Interviewer: What is the target?

Designer: Acetolactate synthase from Marivivens, possibly just one domain of it. The binder is a nanobody.

Interviewer: The target sequence is MPSGLSVTLHEVIAEEGLTRFRFIAPAIADLDYADVSADIATLCETVAIPSLDEGVEQVVISLSAEIVPFGETAPEITQFFDPFVIEDGRCMWEPF

The starting nanobody is DVQLVESGGGLVQPGGSLRLSCAASGDGVIFLLAGWYRQAPGKQRELVATILYNGSTIYADSVKGRFTISRDNAKNTVYLQMNSLRPEDTAVYYCNADIRDAHGNQGEYWGQGTLVTVSS

The two are predicted to dock like this:
């Protein structure tokens, strides 16, 4: 990863038009978003893009310091997210 | 901590409309992604609609043309306008959001659920 971060993909949730790639990275507990934003974008381009099903329009890349089951709120666990719009086989992140 | 509070559920006849609201507590909250899921009895939770911070939306095929997701950033609120409701839309509807709070912390949050019943 760009930051040297070690990540493990632990869950892929494929929904209609949206796919979430959920990674575990224990070291982020001591980091902030600026430390890992490039890693998240890299994961979208290198992991998500090659494995997307046809018709997926949105991708969410998440990093969590620990496993958080999907559907649960766990504010005590460090997490970082970026959503992407998929255009021409590329991960597009647009500022507001 | 941020809390998501849903409202607007209820009983409605087929063909009717409801508007669900999901308000995030706290100042300076940013929705990176927000959406609605629903869970009917004995079924798994399924995606209904999402909206990204840039306004990009996705709808499940079963609701396209009938439901509209929107948001009001000034009120930290996400809406689901549900028109032409059918009995199969009966479910508990959950708000879900990936949020950055005023302190820069990020998290994935879920509301408590609001029941929508479509029945004659």
């Amino acid at each position: 990863m760009p930051s040297g971060l070690s990540v493990t993909l632990h869950e892929v949730i494929a929904e209609e038009g949206l796919t979430r790639f959920r990674f575990i990275a224990p070291a982020i507990a001591d980091l902030d978003y600026a430390d890992v934003s490039a890693d998240i974008a890299t994961l979208c381009e290198t992991v998500a893009i090659p494995s997307l099903d046809e018709g997926v329009e949105q991708v969410v890349i998440s990093l969590s310091a620990e496993i958080v089951p999907f559907g649960e709120t766990a504010p005590e666990i460090t997490q970082f997210f970026d959503p992407f719009v998929i255009e021409d086989g590329r991960c597009m992140w647009e500022p507001f | 901590d941020v809390q998501l509070v849903e409202s607007g559920g209820g009983l409605v006849q087929p063909g009717g409309s409801l508007r669900l609201s999901c308000a995030a507590s706290g100042d300076g909250v940013i929705f990176l992604l927000a959406g609605w899921y629903r869970q009917a009895p004995g079924k798994q939770r399924e995606l209904v609609a999402t909206i990204l911070y840039n306004g990009s939306t996705i709808y499940a095929d079963s609701v396209k043309g009938r439901f509209t997701i929107s948001r009001d950033n000034a009120k930290n609120t996400v809406y689901l306008q549900m028109n032409s409701l059918r009995p199969e839309d009966t479910a508990v509807y959950y708000c879900n959001a990936d949020i950055r709070d005023a302190h820069g912390n990020q998290g994935e949050y879920w509301g408590q659920g609001t029941l929508v019943t479509v029945s004659s």

Where does it sit?

Designer: Across a face of strands and loops, where the target's Leu18, Phe81, Pro83 and Phe96 lie among polar residues such as Glu15, Arg20 and Gln58. Numbering is sequential along each chain, not an antibody scheme. Every structure and outcome here is computed, not measured.

Interviewer: The first substitution is Leu33→Phe in the binder's CDR1. What does the leucine touch?

Designer: It only grazes the target's Arg20, Gln58 and Val60. The variant is expected to be a stronger binder and becomes the current lead. Phenylalanine rests against Leu18, Arg20 and Val60, probably filling space that leucine leaves open.

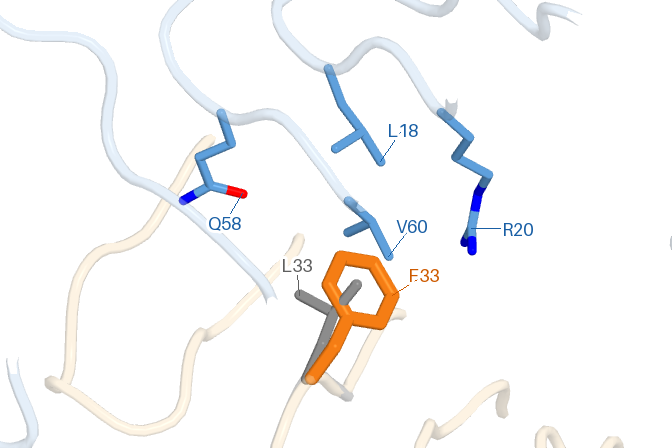
Leu33→Phe beside the target's Leu18, Arg20, Gln58 and Val60, with the old side chain gray, the new one orange and target residues blue. Throughout, dashed lines are the polar contacts of just the one model drawn; the text follows the consensus of the predictions, so the two can differ.

Interviewer: What about Ser56→Phe in CDR2?

Designer: Serine hydrogen-bonds to the target's Gln58 through both backbone and side chain. A weaker binder is expected, so serine stays. The ring meets Glu57, Gln58 and Val85, but that apparently cannot repay the lost hydrogen bonds.

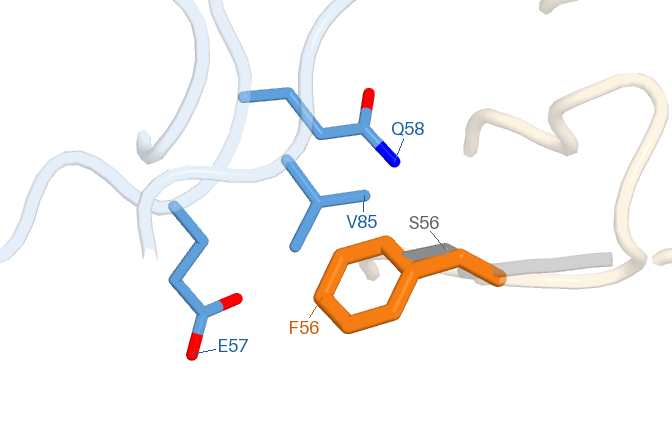
Ser56→Phe with the target's Glu57, Gln58 and Val85.

Interviewer: And Tyr109→Met in CDR3?

Designer: Tyrosine leans on the target's Thr73. This variant is expected to be a weaker binder and is dropped. Methionine also reaches Thr73, so the contacts leave the decline unexplained.

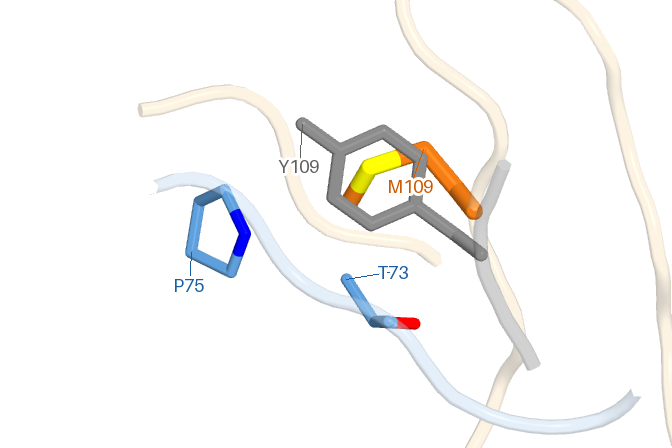
Tyr109→Met with the target's Thr73 and Pro75.

Interviewer: How does Leu32→Ile in CDR1 fare?

Designer: Leucine brushes the target's Phe81 and Pro83. Predicted binding is about unchanged, and leucine remains. Isoleucine contacts Pro83 and Phe96; its similar size and greasiness probably make it an even trade.

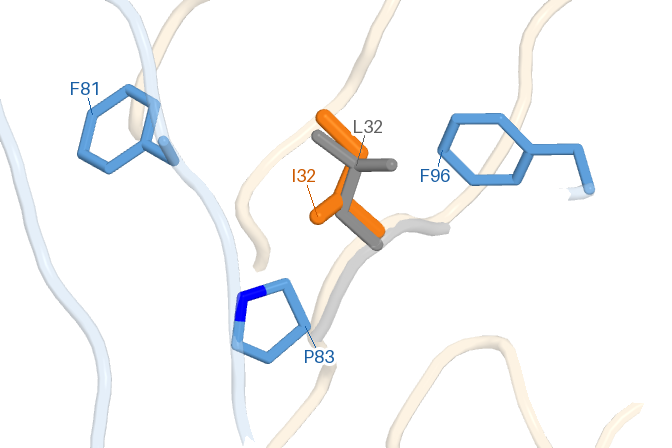
Leu32→Ile with the target's Phe81, Pro83 and Phe96.

Interviewer: What happens with Asn54→Arg in CDR2?

Designer: Asparagine has only glancing contact with the target's Val85 and Glu94. With arginine, the design is expected to be a stronger binder, and it takes over as the current lead. Arg54 lies along Glu94 and Pro95, and its backbone hydrogen-bonds to Glu94. Longer reach probably helps; the opposite charges may too, though no salt bridge appears.

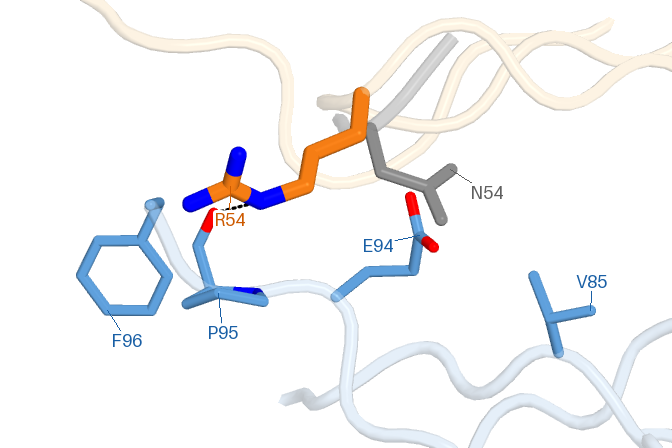
Asn54→Arg with the target's Val85, Glu94, Pro95 and Phe96.

Interviewer: And its neighbour, Tyr53→Gly?

Designer: Tyrosine covers the target's Pro95 and Phe96. We expect a much weaker binder, so tyrosine is kept. Glycine makes no lasting contact, and the binder's Arg54 loses its hydrogen bond while Arg100 leaves Phe96. The ring seems to brace this whole corner.

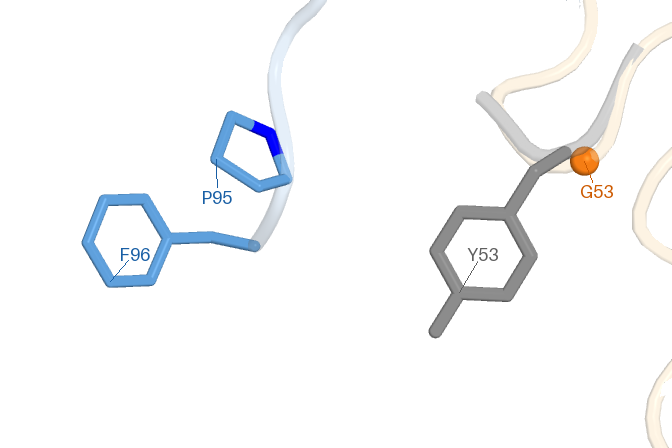
Tyr53→Gly with the target's Pro95 and Phe96.

Interviewer: What does Ile30→Trp do in CDR1?

Designer: Isoleucine sits against the target's Phe96. The substitution is expected to give a far weaker binder and is discarded. Tryptophan still touches Phe96. Its bulk may strain the loop, but the contacts don't establish that.

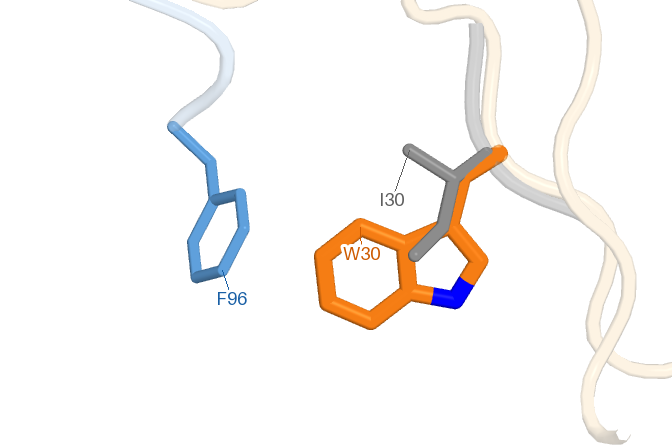
Ile30→Trp with the target's Phe96.

Interviewer: How about Gly107→Ser in CDR3?

Designer: Glycine skims the target's Gln79 and Phe81. The expectation is an equally strong binder, so the current lead stands. Serine touches Pro75 and hydrogen-bonds to Gln79, while the binder's Arg54 loses its bond to Glu94. Gains and losses may cancel.

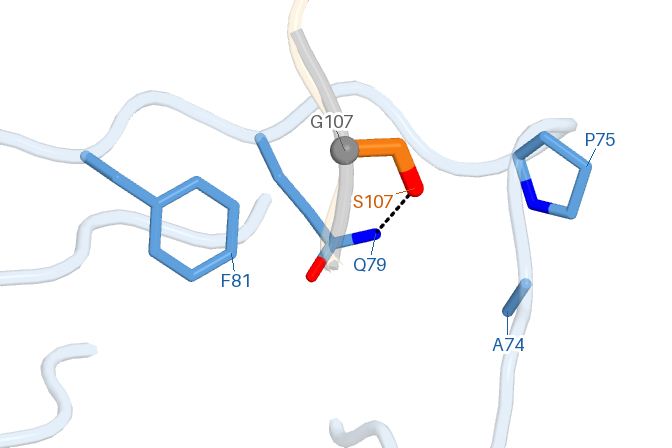
Gly107→Ser with the target's Ala74, Pro75, Gln79 and Phe81.

Interviewer: And Asp98→Ile, also in CDR3?

Designer: Aspartate forms a salt bridge with the target's Arg20 in the starting design, but in the current lead it only rests on Phe81. The variant is expected to be a stronger binder, and Ile98 is carried forward. It meets the same Phe81, so the likely gain comes from putting a hydrophobic group, rather than a charge, against an aromatic ring.

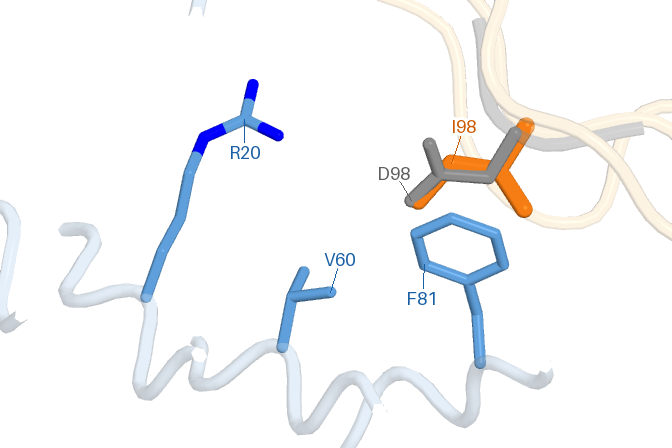
Asp98→Ile with the target's Arg20, Val60 and Phe81.

Interviewer: What of Asn96→Gln in the same loop?

Designer: Asparagine hydrogen-bonds to the target's Arg20. Glutamine is expected to make a weaker binder and isn't adopted. That bond survives, but the binder's Arg54 loses its bond to Glu94. Perhaps the extra methylene nudges the fit.

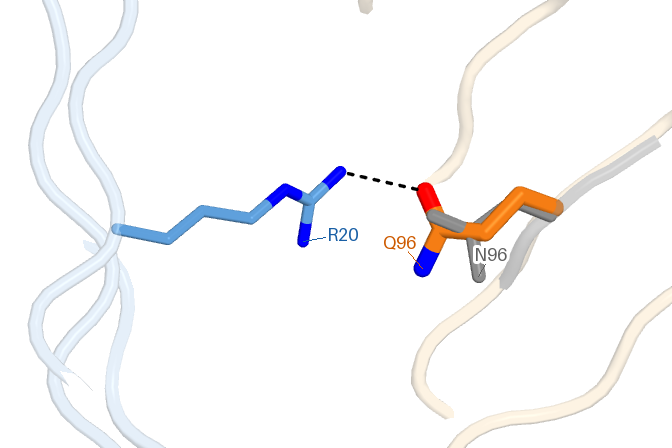
Asn96→Gln with the target's Arg20.

Interviewer: Back in CDR1, what about Phe33→Gly?

Designer: The ring presses on the target's Leu18, Arg20 and Val60. A far weaker binder is expected, and phenylalanine stays. Glycine holds no stable contact. With leucine also falling short of phenylalanine, filling this space appears to matter.

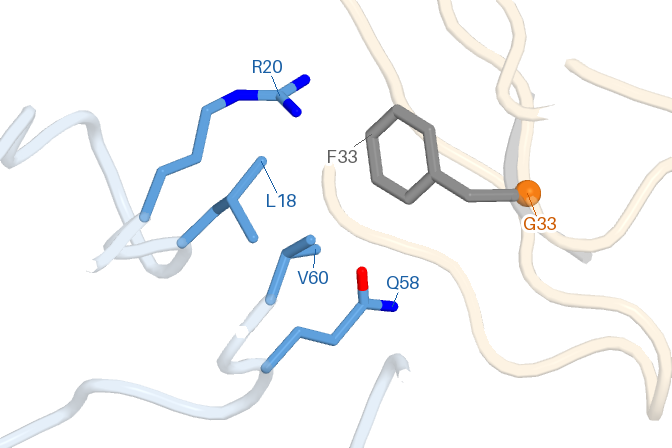
Phe33→Gly with the target's Leu18, Arg20, Gln58 and Val60.

Interviewer: How does Gly107→Arg compare?

Designer: Glycine now just brushes the target's Phe81. Expected binding holds level, and the current lead is unchanged. Arginine skirts the stretch from Pro75 to Phe81, seemingly without gripping it. The binder's Phe33 and Ile98 gain contact with Pro83, but Glu108 loses its salt bridge to Arg22.

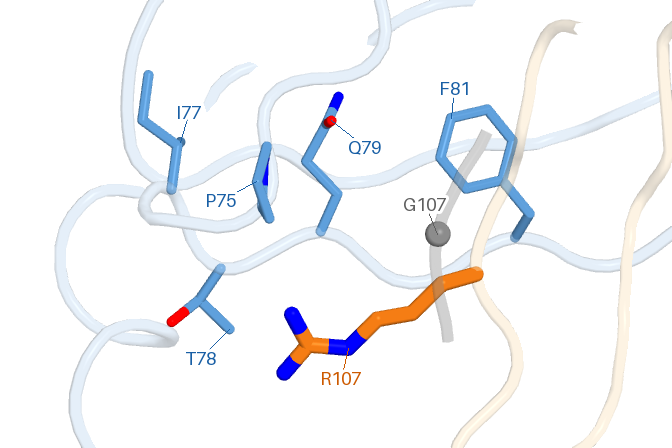
Gly107→Arg with the target's Pro75, Ile77, Thr78, Gln79 and Phe81.

Interviewer: And Leu32→Ser?

Designer: In the current lead, leucine contacts the target's Pro83 and Phe96. This one is expected to be a weaker binder, so it is set aside. Serine keeps only Pro83, and the binder's Tyr53 slips off Pro95. A small polar group probably covers this hydrophobic patch poorly.

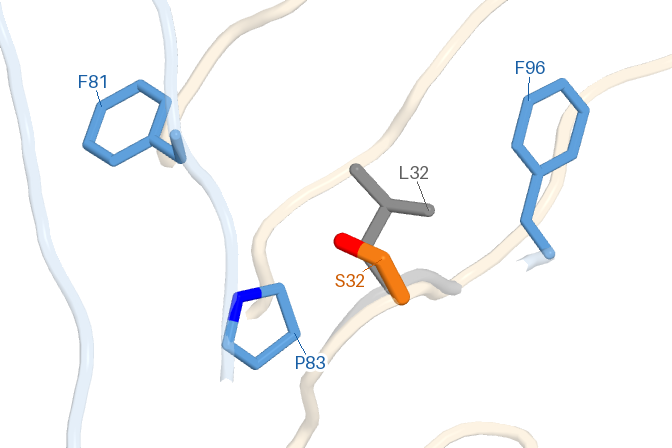
Leu32→Ser with the target's Phe81, Pro83 and Phe96.

Interviewer: What about Gly107→Thr?

Designer: Again, glycine has only slight contact with the target's Phe81. Neither a stronger nor a weaker binder is expected, and glycine remains. Threonine hydrogen-bonds to the backbone of Gln79, while the binder's Leu52 and Arg54 lose interactions with Glu94. Position 107 seems tolerant, with new contacts offset elsewhere.

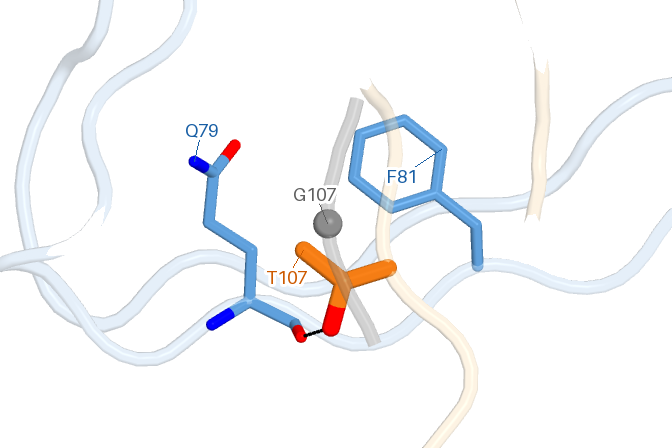
Gly107→Thr with the target's Gln79 and Phe81.

Interviewer: How does Arg100→Leu in CDR3 turn out?

Designer: Arginine lies against the target's Phe96. The variant is expected to bind about as well, and the current lead keeps arginine. Leucine finds no consistent partner, suggesting that the original contact contributes little.

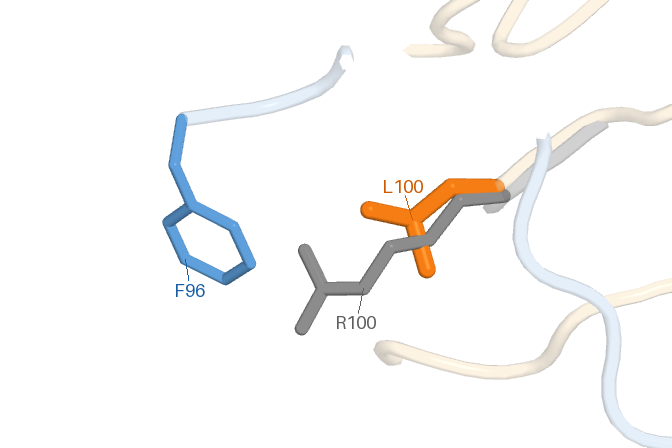
Arg100→Leu with the target's Phe96.

Interviewer: And Tyr53→Phe?

Designer: Tyrosine rests on the target's Pro95 and Phe96. We expect a comparable binder, so tyrosine stays. Phenylalanine retains Pro95 and adds a backbone hydrogen bond to Glu94, while the binder's Arg54 picks up Phe96. Set beside glycine, this suggests the ring matters and the hydroxyl is dispensable.

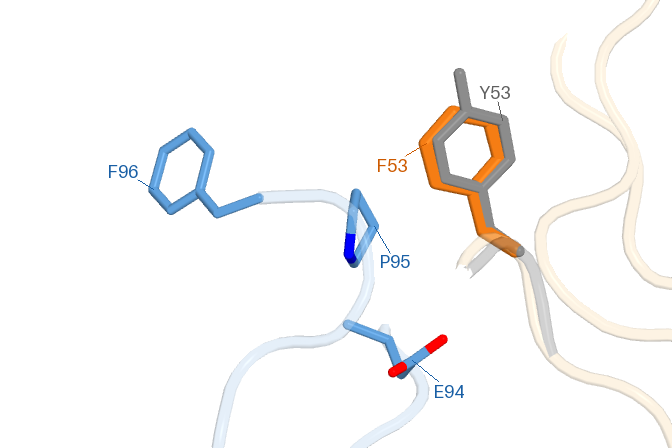
Tyr53→Phe with the target's Glu94, Pro95 and Phe96.

Interviewer: What does Leu32→Trp do?

Designer: Leucine sits on the target's Pro83 and Phe96. The result is expected to be a weaker binder and is not kept. Tryptophan reaches Tyr33, Phe81, Pro83 and Pro95 on the target, but the binder's Tyr53 and Arg100 lose Phe96, and Arg54 loses Pro95. It probably crowds its neighbours, so a medium hydrophobic side chain seems to fit best.

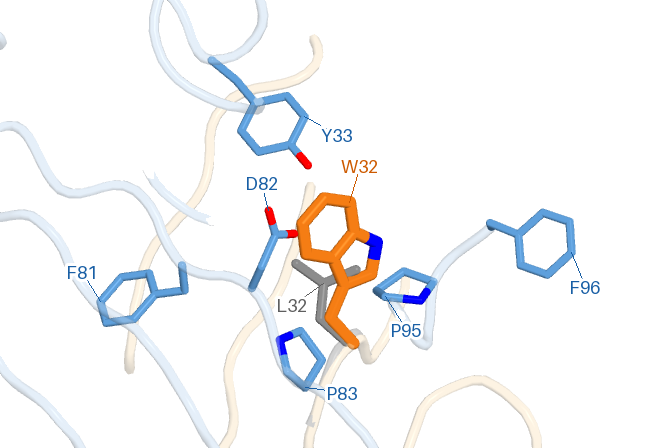
Leu32→Trp with the target's Tyr33, Phe81, Pro83, Pro95 and Phe96.

Interviewer: Which design is best overall?

Designer: The one combining Leu33→Phe, Asn54→Arg and Asp98→Ile. It is expected to be a much stronger binder than the start, and its interface is predicted with confidence.

Its sequence is DVQLVESGGGLVQPGGSLRLSCAASGDGVIFLFAGWYRQAPGKQRELVATILYRGSTIYADSVKGRFTISRDNAKNTVYLQMNSLRPEDTAVYYCNAIIRDAHGNQGEYWGQGTLVTVSS

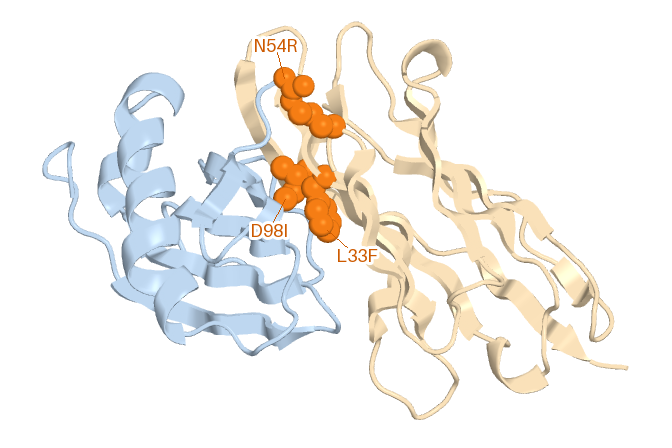
The final complex, with the target pale blue, the binder pale orange and side chains that differ from the start as orange spheres.

Interviewer: So what does this target want from a binder?

Designer: The predictions favor aromatic rings at binder position 33, against the target's Leu18, Arg20 and Val60, and at 53, beside Pro95. They favor medium hydrophobic side chains at 30, 32 and 98, facing Phe96, Pro83 and Phe81, with Arg54 along Glu94 and Tyr109 on Thr73. Among polar contacts, they prefer Ser56 bonding to Gln58 and Asn96 bonding to Arg20.

The binder's Tyr37 and Glu108 also engage Arg20, and its Leu47, Ile58 and Trp110 add packing, though no step tests them. Positions 100 and 107 look forgiving.

The predictions argue against glycine at 33 or 53, tryptophan at 30 or 32, serine at 32, and trading the hydrogen bonds at 56 for bulk. Extra contacts seem to pay only when the side chain suits the space and its neighbours keep their hold.